Student: The target is an HTH cro/C1-type domain-containing protein from Anaerostipes, a small helical domain.
Target sequence: MRIFLWEIREEQGYSLRNLEKYTGISHMHIYDIERGLVSPTLEEIEKLAGVMRISPYRLFDFRPGIQVNQAN
Starting antibody, heavy and light variable domains: VH: EVQLLESGGGLVQPGGSLRLSCAASGFTFSKILMAWVRQAPGKGLEWVSRINKNGDLIHYADSVKGRFTISRDNSKNTLYLQMNSLRAEDTAVYYCAGGGTYYDGPSGTLYINGLGHWGQGTLVTVSS VL: DIQMTQSPSSLSASVGDRVTITCRASQSVYDYLAWYQQKPGKAPKLLIYKASSLLTGVPSRFSGSGSGTEFSLTISGLQPDDFATYYCQQTVDDVWTFGQGTKVEIK
How does this design sit on its target?

Tutor: It spans two helices and the turn between them. Residues are numbered sequentially along each chain. On the heavy chain, R50, N52, K53 and L57 in CDR-H2 work around the target's E11 to Y14. On the light chain, Y30 and Y32 in CDR-L1 lie among the target's W6, L16, H27, M28 and Y31, while K50 in CDR-L2 rests on W6 near R35. All structures and binding labels here come from computation; none is an experimental measurement.

Student: The first step pairs heavy L33N with heavy N113S. L33, in CDR-H1, only grazes the target's G13, and N113, in CDR-H3, sits near E10 without a firm contact. What happens?

Tutor: Predicted binding is improved, so both substitutions enter the parent. N33 now hydrogen-bonds to the backbone of the target's E10 and E11, and S113 bonds to E10 through both its backbone and its side chain. Polar side chains probably suit this polar stretch better, though the pair can't be split.

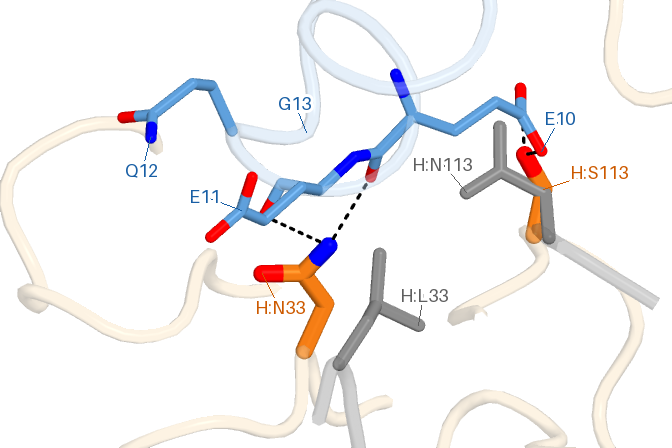
Heavy L33N and N113S beside the target's E10, E11, Q12 and G13, with old side chains gray, new ones orange and target residues blue. Dashes in these pictures mark polar contacts in a single prediction; the text goes by what most predictions agree on, which may be fewer bonds.

Student: Next, light Y30K and Y32T. Y30 lies against the target's L16, H27, M28 and Y31 and hydrogen-bonds to H27 and the backbone of M28. Y32 touches W6, L16, Y31 and E34, with a hydrogen bond to E34. Can they be replaced?

Tutor: This step is expected to reduce affinity severely, and the parent stays. The model finds no clear placement for the variant, so there are no new contacts to read. Losing two aromatic rings from a largely aromatic and greasy patch is a likely cause.

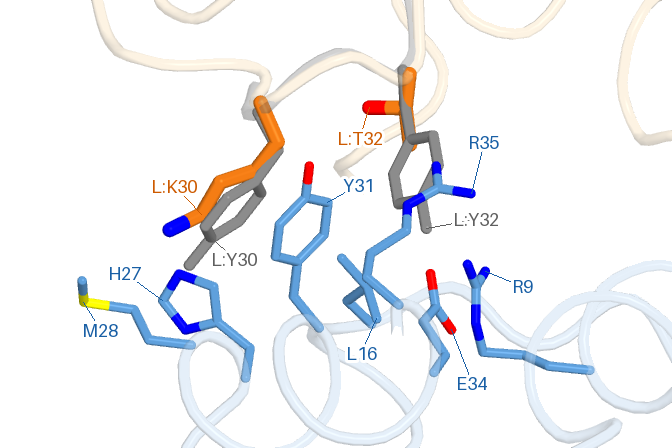
Light Y30K and Y32T near the target's L16, H27, M28, Y31 and E34.

Student: What about light Q27W with light Y30N? Q27, also in CDR-L1, hydrogen-bonds to the target's R17, and Y30 has the contacts just described.

Tutor: Predicted binding is greatly reduced, and neither substitution is kept. Again no reliable pose emerges. Asparagine is polar but small and has no ring, which may leave the Y30 site poorly filled; the change at 27 could also contribute.

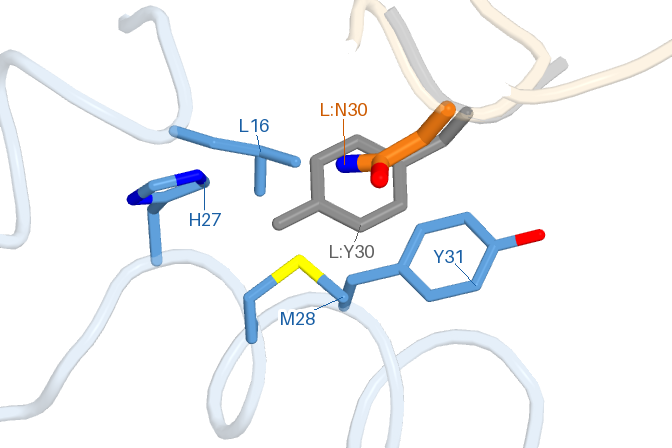
Light Y30N near the target's L16, H27, M28 and Y31.

Student: Now heavy I112T joins light Y30D. I112, in CDR-H3, makes only slight contact with the target's W6 and E10, while Y30 still holds its pocket. Does a negative charge work there?

Tutor: It doesn't appear to: a large drop in affinity is expected, and the parent is unchanged. The binding pose is lost in the model. Aspartate, too, lacks the ring and bulk of tyrosine, a plausible reason, although I112T is mixed in.

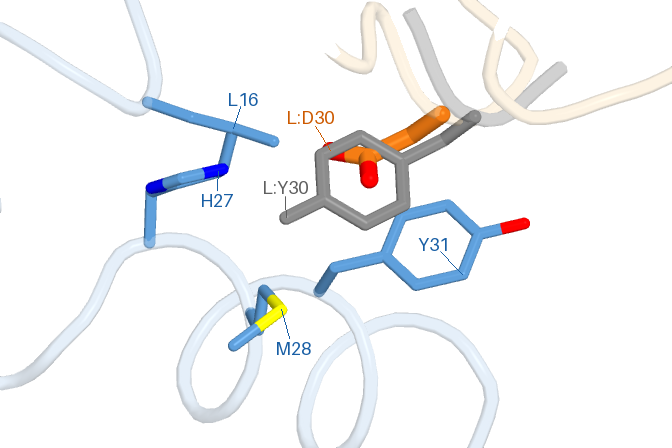
Light Y30D near the target's L16, H27, M28 and Y31.

Student: The following step tries two lysines, heavy L57K and light Y30K. L57, in CDR-H2, rests on the target's Y14. Y30 is in its usual place.

Tutor: Affinity is predicted to fall steeply, so the parent carries on as before. No dependable interface is modelled. K30 fares badly with a second, different partner, which fits a need for an aromatic side chain there, but neither step tests it alone.

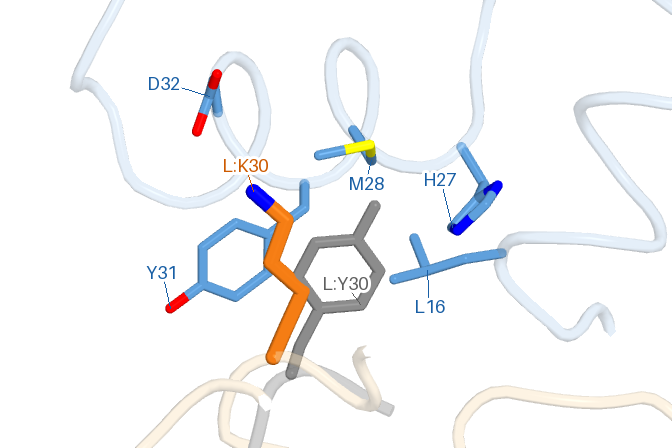
Light Y30K near the target's L16, H27, M28 and Y31.

Student: Could a longer charged residue do better? This step has light Y30R and heavy R50L. R50, in CDR-H2, hydrogen-bonds to the backbone of the target's G13.

Tutor: Predicted binding is again much reduced, and both substitutions are dropped. The model gives no trustworthy pose. Arginine has length but no aromatic ring, and leucine can't make R50's side-chain hydrogen bond; either loss may matter.

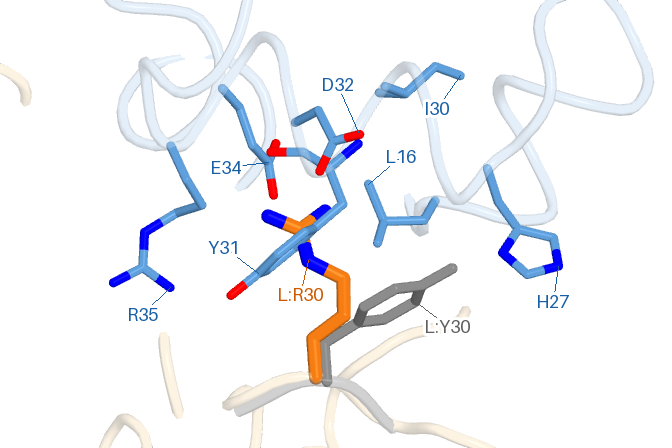
Light Y30R, laid onto the earlier design's pose, near the target's L16, H27, Y31 and E34.

Student: Here Y30 is left alone. Heavy D56K and light D93L remove two acidic residues: D56, in CDR-H2, comes near the target's R53, and D93, in CDR-L3, lies near S15 and R17. Both contacts are slight.

Tutor: The step is expected to reduce affinity strongly, so the aspartates stay. No clear pose remains. Losing negative charge near target arginines may hurt, but such faint contacts don't fully explain so large a fall.

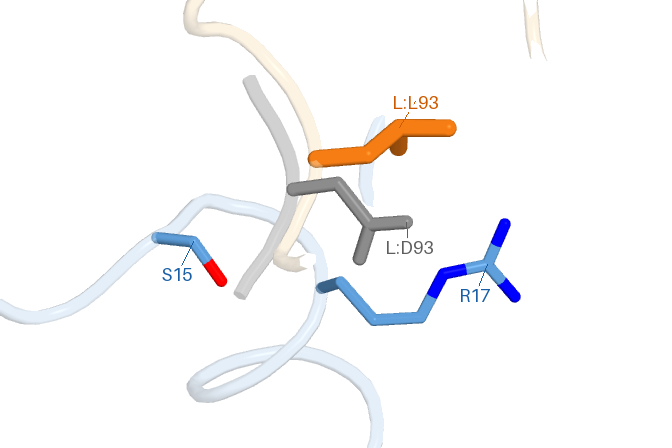
Light D93L near the target's S15 and R17.

Student: Light Y30Q and K50W come together next. K50 touches the target's W6 and R35, despite sharing R35's positive charge. Does tryptophan pay for the lost tyrosine?

Tutor: Not in the prediction: binding is far weaker, and the parent stands. This time there is a pose to inspect. Q30 reaches only the target's Y31, and W50 keeps W6 but leaves R35. Light Y32 trades W6 for a hydrogen bond to R9, while heavy L110 and Y111 gain E7 and E10. Those gains probably don't replace the broad contact Y30 made.

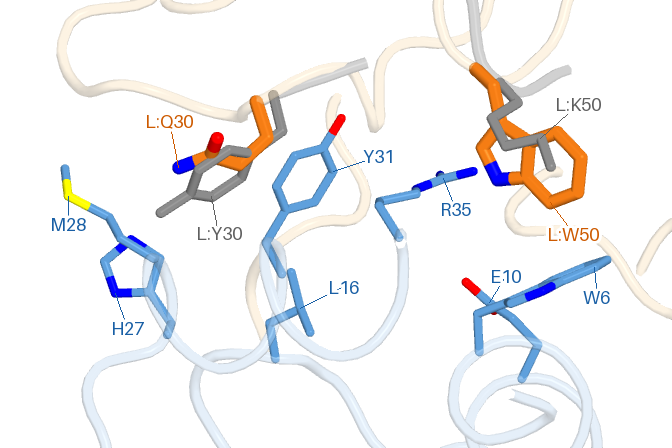
Light Y30Q and K50W near the target's W6, L16, H27, Y31 and R35.

Student: Then light K50H, with light S28P. S28, in CDR-L1, just brushes the target's R17.

Tutor: Predicted binding is reduced, and neither substitution is carried forward. H50 still touches W6 but not R35, P28 stays at the edge of R17, and light Y32 again swaps W6 for a hydrogen bond to R9. Thinner contact with W6 is a possible reason, with the two substitutions unseparated.

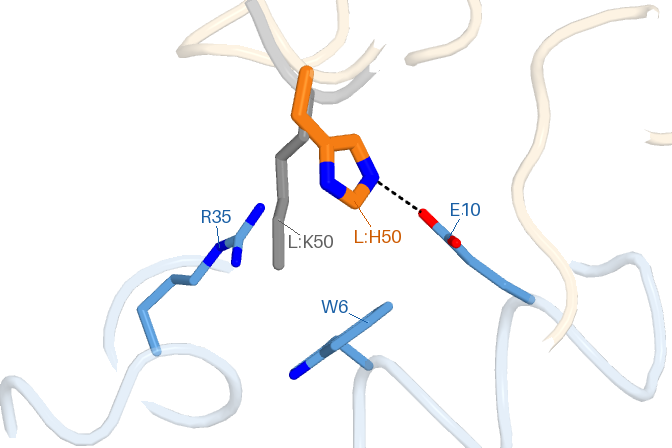
Light K50H near the target's W6, E10 and R35.

Student: Heavy R50Q and L57T both fall in CDR-H2. R50 bonds to the backbone of the target's G13, and L57 rests on Y14. Would smaller polar residues serve?

Tutor: This pair is expected to reduce affinity, so the parent keeps R50 and L57. Q50 loses steady contact. T57 hydrogen-bonds to the backbone of the target's Q12 and touches G13, and neighbouring heavy N52, K53 and H59 gain contacts as well. The contact list therefore doesn't explain the result, though losing R50's bond may contribute.

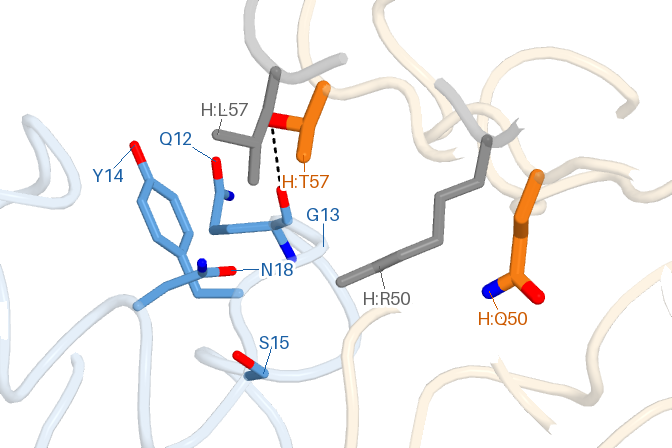
Heavy R50Q and L57T near the target's Q12, G13, Y14 and N18.

Student: One substitution alone now: light W96R. W96, in CDR-L3, has no steady contact with the target.

Tutor: Predicted binding is improved, and R96 joins the parent. It forms a salt bridge with the target's E10, even with the like-charged R9 close by. Light Y32 also reaches R35, and light Y49 reaches W6. Opposite charges meeting at E10 likely help, and here the gain belongs to a single substitution.

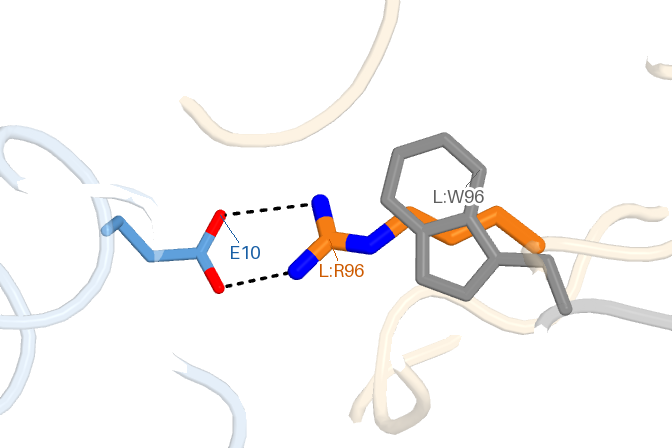
Light W96R beside the target's E10.

Student: With that parent, heavy L57Y goes in with light Y32F. L57 touches the target's G13 and Y14. Y32 touches W6, L16, Y31, E34 and R35 and hydrogen-bonds to E34, a bond phenylalanine can't make.

Tutor: The predictions rank it worse, so both revert. Y57 does gain N18, including a hydrogen bond. But F32 touches only Y31, and light Y49 loses W6 while K50 loses R35. Reduced aromatic contact with W6 may outweigh the gain at N18.

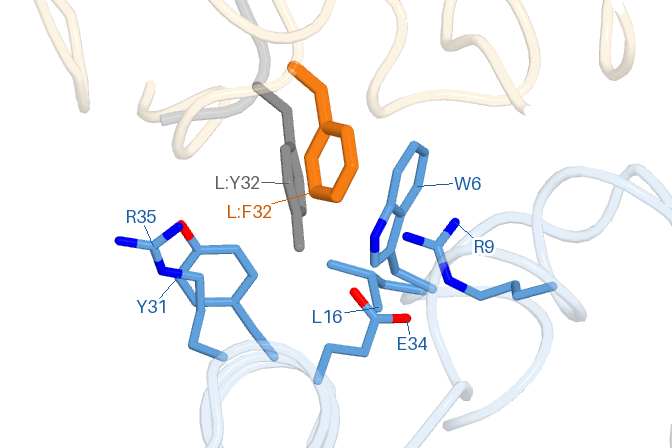
Light Y32F near the target's W6, L16, Y31, E34 and R35.

Student: Heavy P106Y and S113G are both in CDR-H3. P106 barely meets the target's N69; S113 touches W6 and hydrogen-bonds to E10.

Tutor: Predicted binding is essentially unchanged, and the parent is retained. Y106 hydrogen-bonds to the target's D61 and lies against R63, while G113 makes only faint contact with W6 and E10. New contacts at one site may offset those lost at the other.

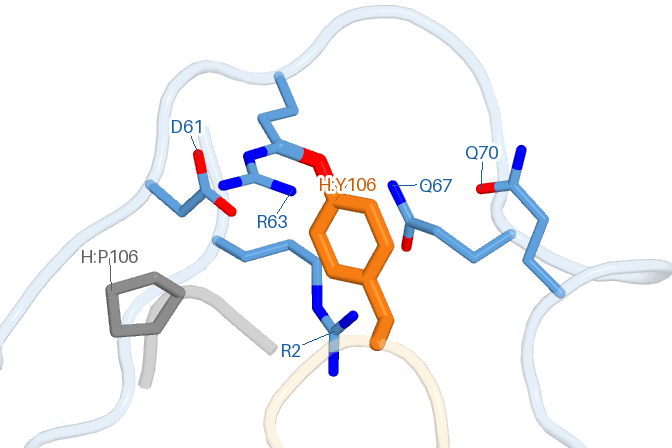
Heavy P106Y near the target's D61 and R63, with the old binder laid onto the new pose.

Student: Light Y32F returns, now with heavy L57Q. The old residues have the same contacts as when Y32F was last tried. Does the partner matter?

Tutor: It seems to: this step is expected to enhance affinity, and Q57 and F32 both enter the parent. Q57 rests on the target's Y14 and hydrogen-bonds to N18, while F32 keeps W6 and Y31. The pose shifts: heavy D56 bonds to Y14 and Y111 meets I8, but light D31 and K50 lose R35. Glutamine probably suits this polar edge. With F32 present in both steps, Q57 is favored over Y57; F32 alone remains untested.

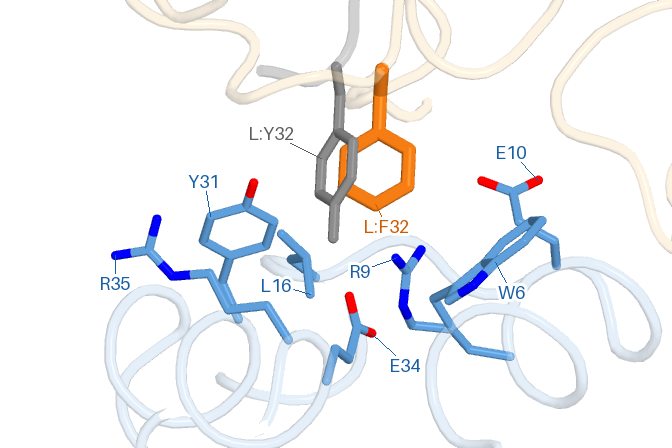
Light Y32F near the target's W6, L16, Y31, E34 and R35.

Student: Finally for light 96, R96W restores tryptophan, alongside light S53N. R96 holds the salt bridge to the target's E10; S53, in CDR-L2, touches nothing steadily.

Tutor: Predicted binding is reduced, so R96 and S53 stay. W96 has no steady contact, N53 gains none, and heavy Y111 loses I8. Losing the charge pairing with E10 is the likely reason, in line with the earlier single substitution.

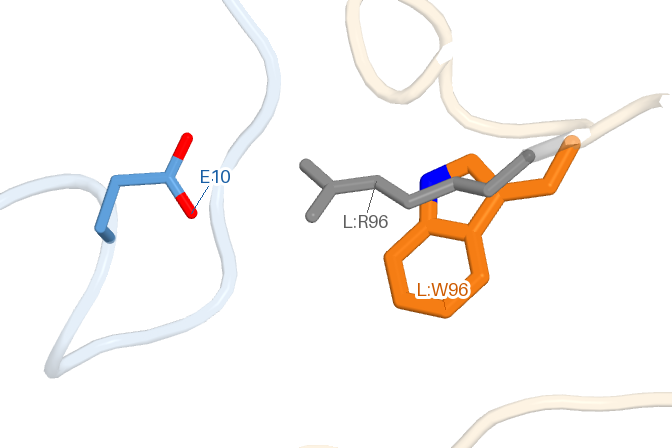
Light R96W beside the target's E10.

Student: Which design is best overall, then?

Tutor: The parent that carries heavy N33, Q57 and S113 with light F32 and R96. Its predicted binding is far better than the starting design's.
Best design, heavy and light variable domains: VH: EVQLLESGGGLVQPGGSLRLSCAASGFTFSKINMAWVRQAPGKGLEWVSRINKNGDQIHYADSVKGRFTISRDNSKNTLYLQMNSLRAEDTAVYYCAGGGTYYDGPSGTLYISGLGHWGQGTLVTVSS VL: DIQMTQSPSSLSASVGDRVTITCRASQSVYDFLAWYQQKPGKAPKLLIYKASSLLTGVPSRFSGSGSGTEFSLTISGLQPDDFATYYCQQTVDDVRTFGQGTKVEIK

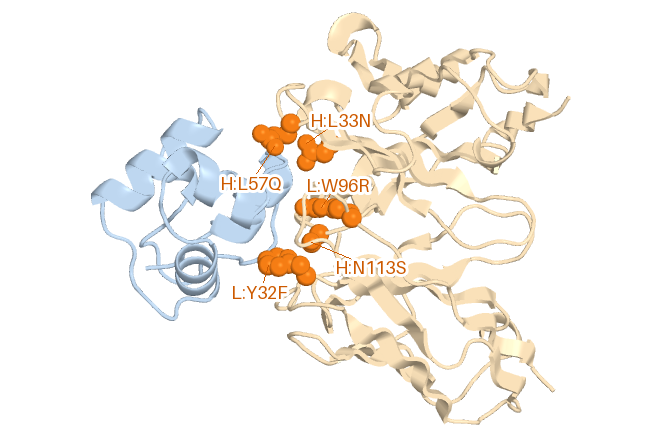
The whole complex, target pale blue and binder pale orange, with side chains that differ from the start as orange spheres.

Student: So what does this target want from a binder?

Tutor: The predictions favor a large aromatic residue at light 30, against the target's L16, H27 and Y31. Lysine, asparagine, aspartate, arginine and glutamine all rank far worse there, though always with a second substitution. Light 32 can be phenylalanine if contact with W6 survives; threonine fails alongside Y30K. Light K50 is best kept, since tryptophan and histidine both accompany losses.

Near E10, a positive charge at light 96 has the clearest support. Polar heavy N33 and S113 are favored as a pair, although S113G costs nothing visible beside P106Y. Around the G13 to N18 turn, keep heavy R50 and choose glutamine at 57; lysine, threonine and tyrosine there all belong to losing pairs. Avoid stripping the acids at heavy 56 and light 93 together. Above all, judge a new contact by what the rest of the interface gives up for it.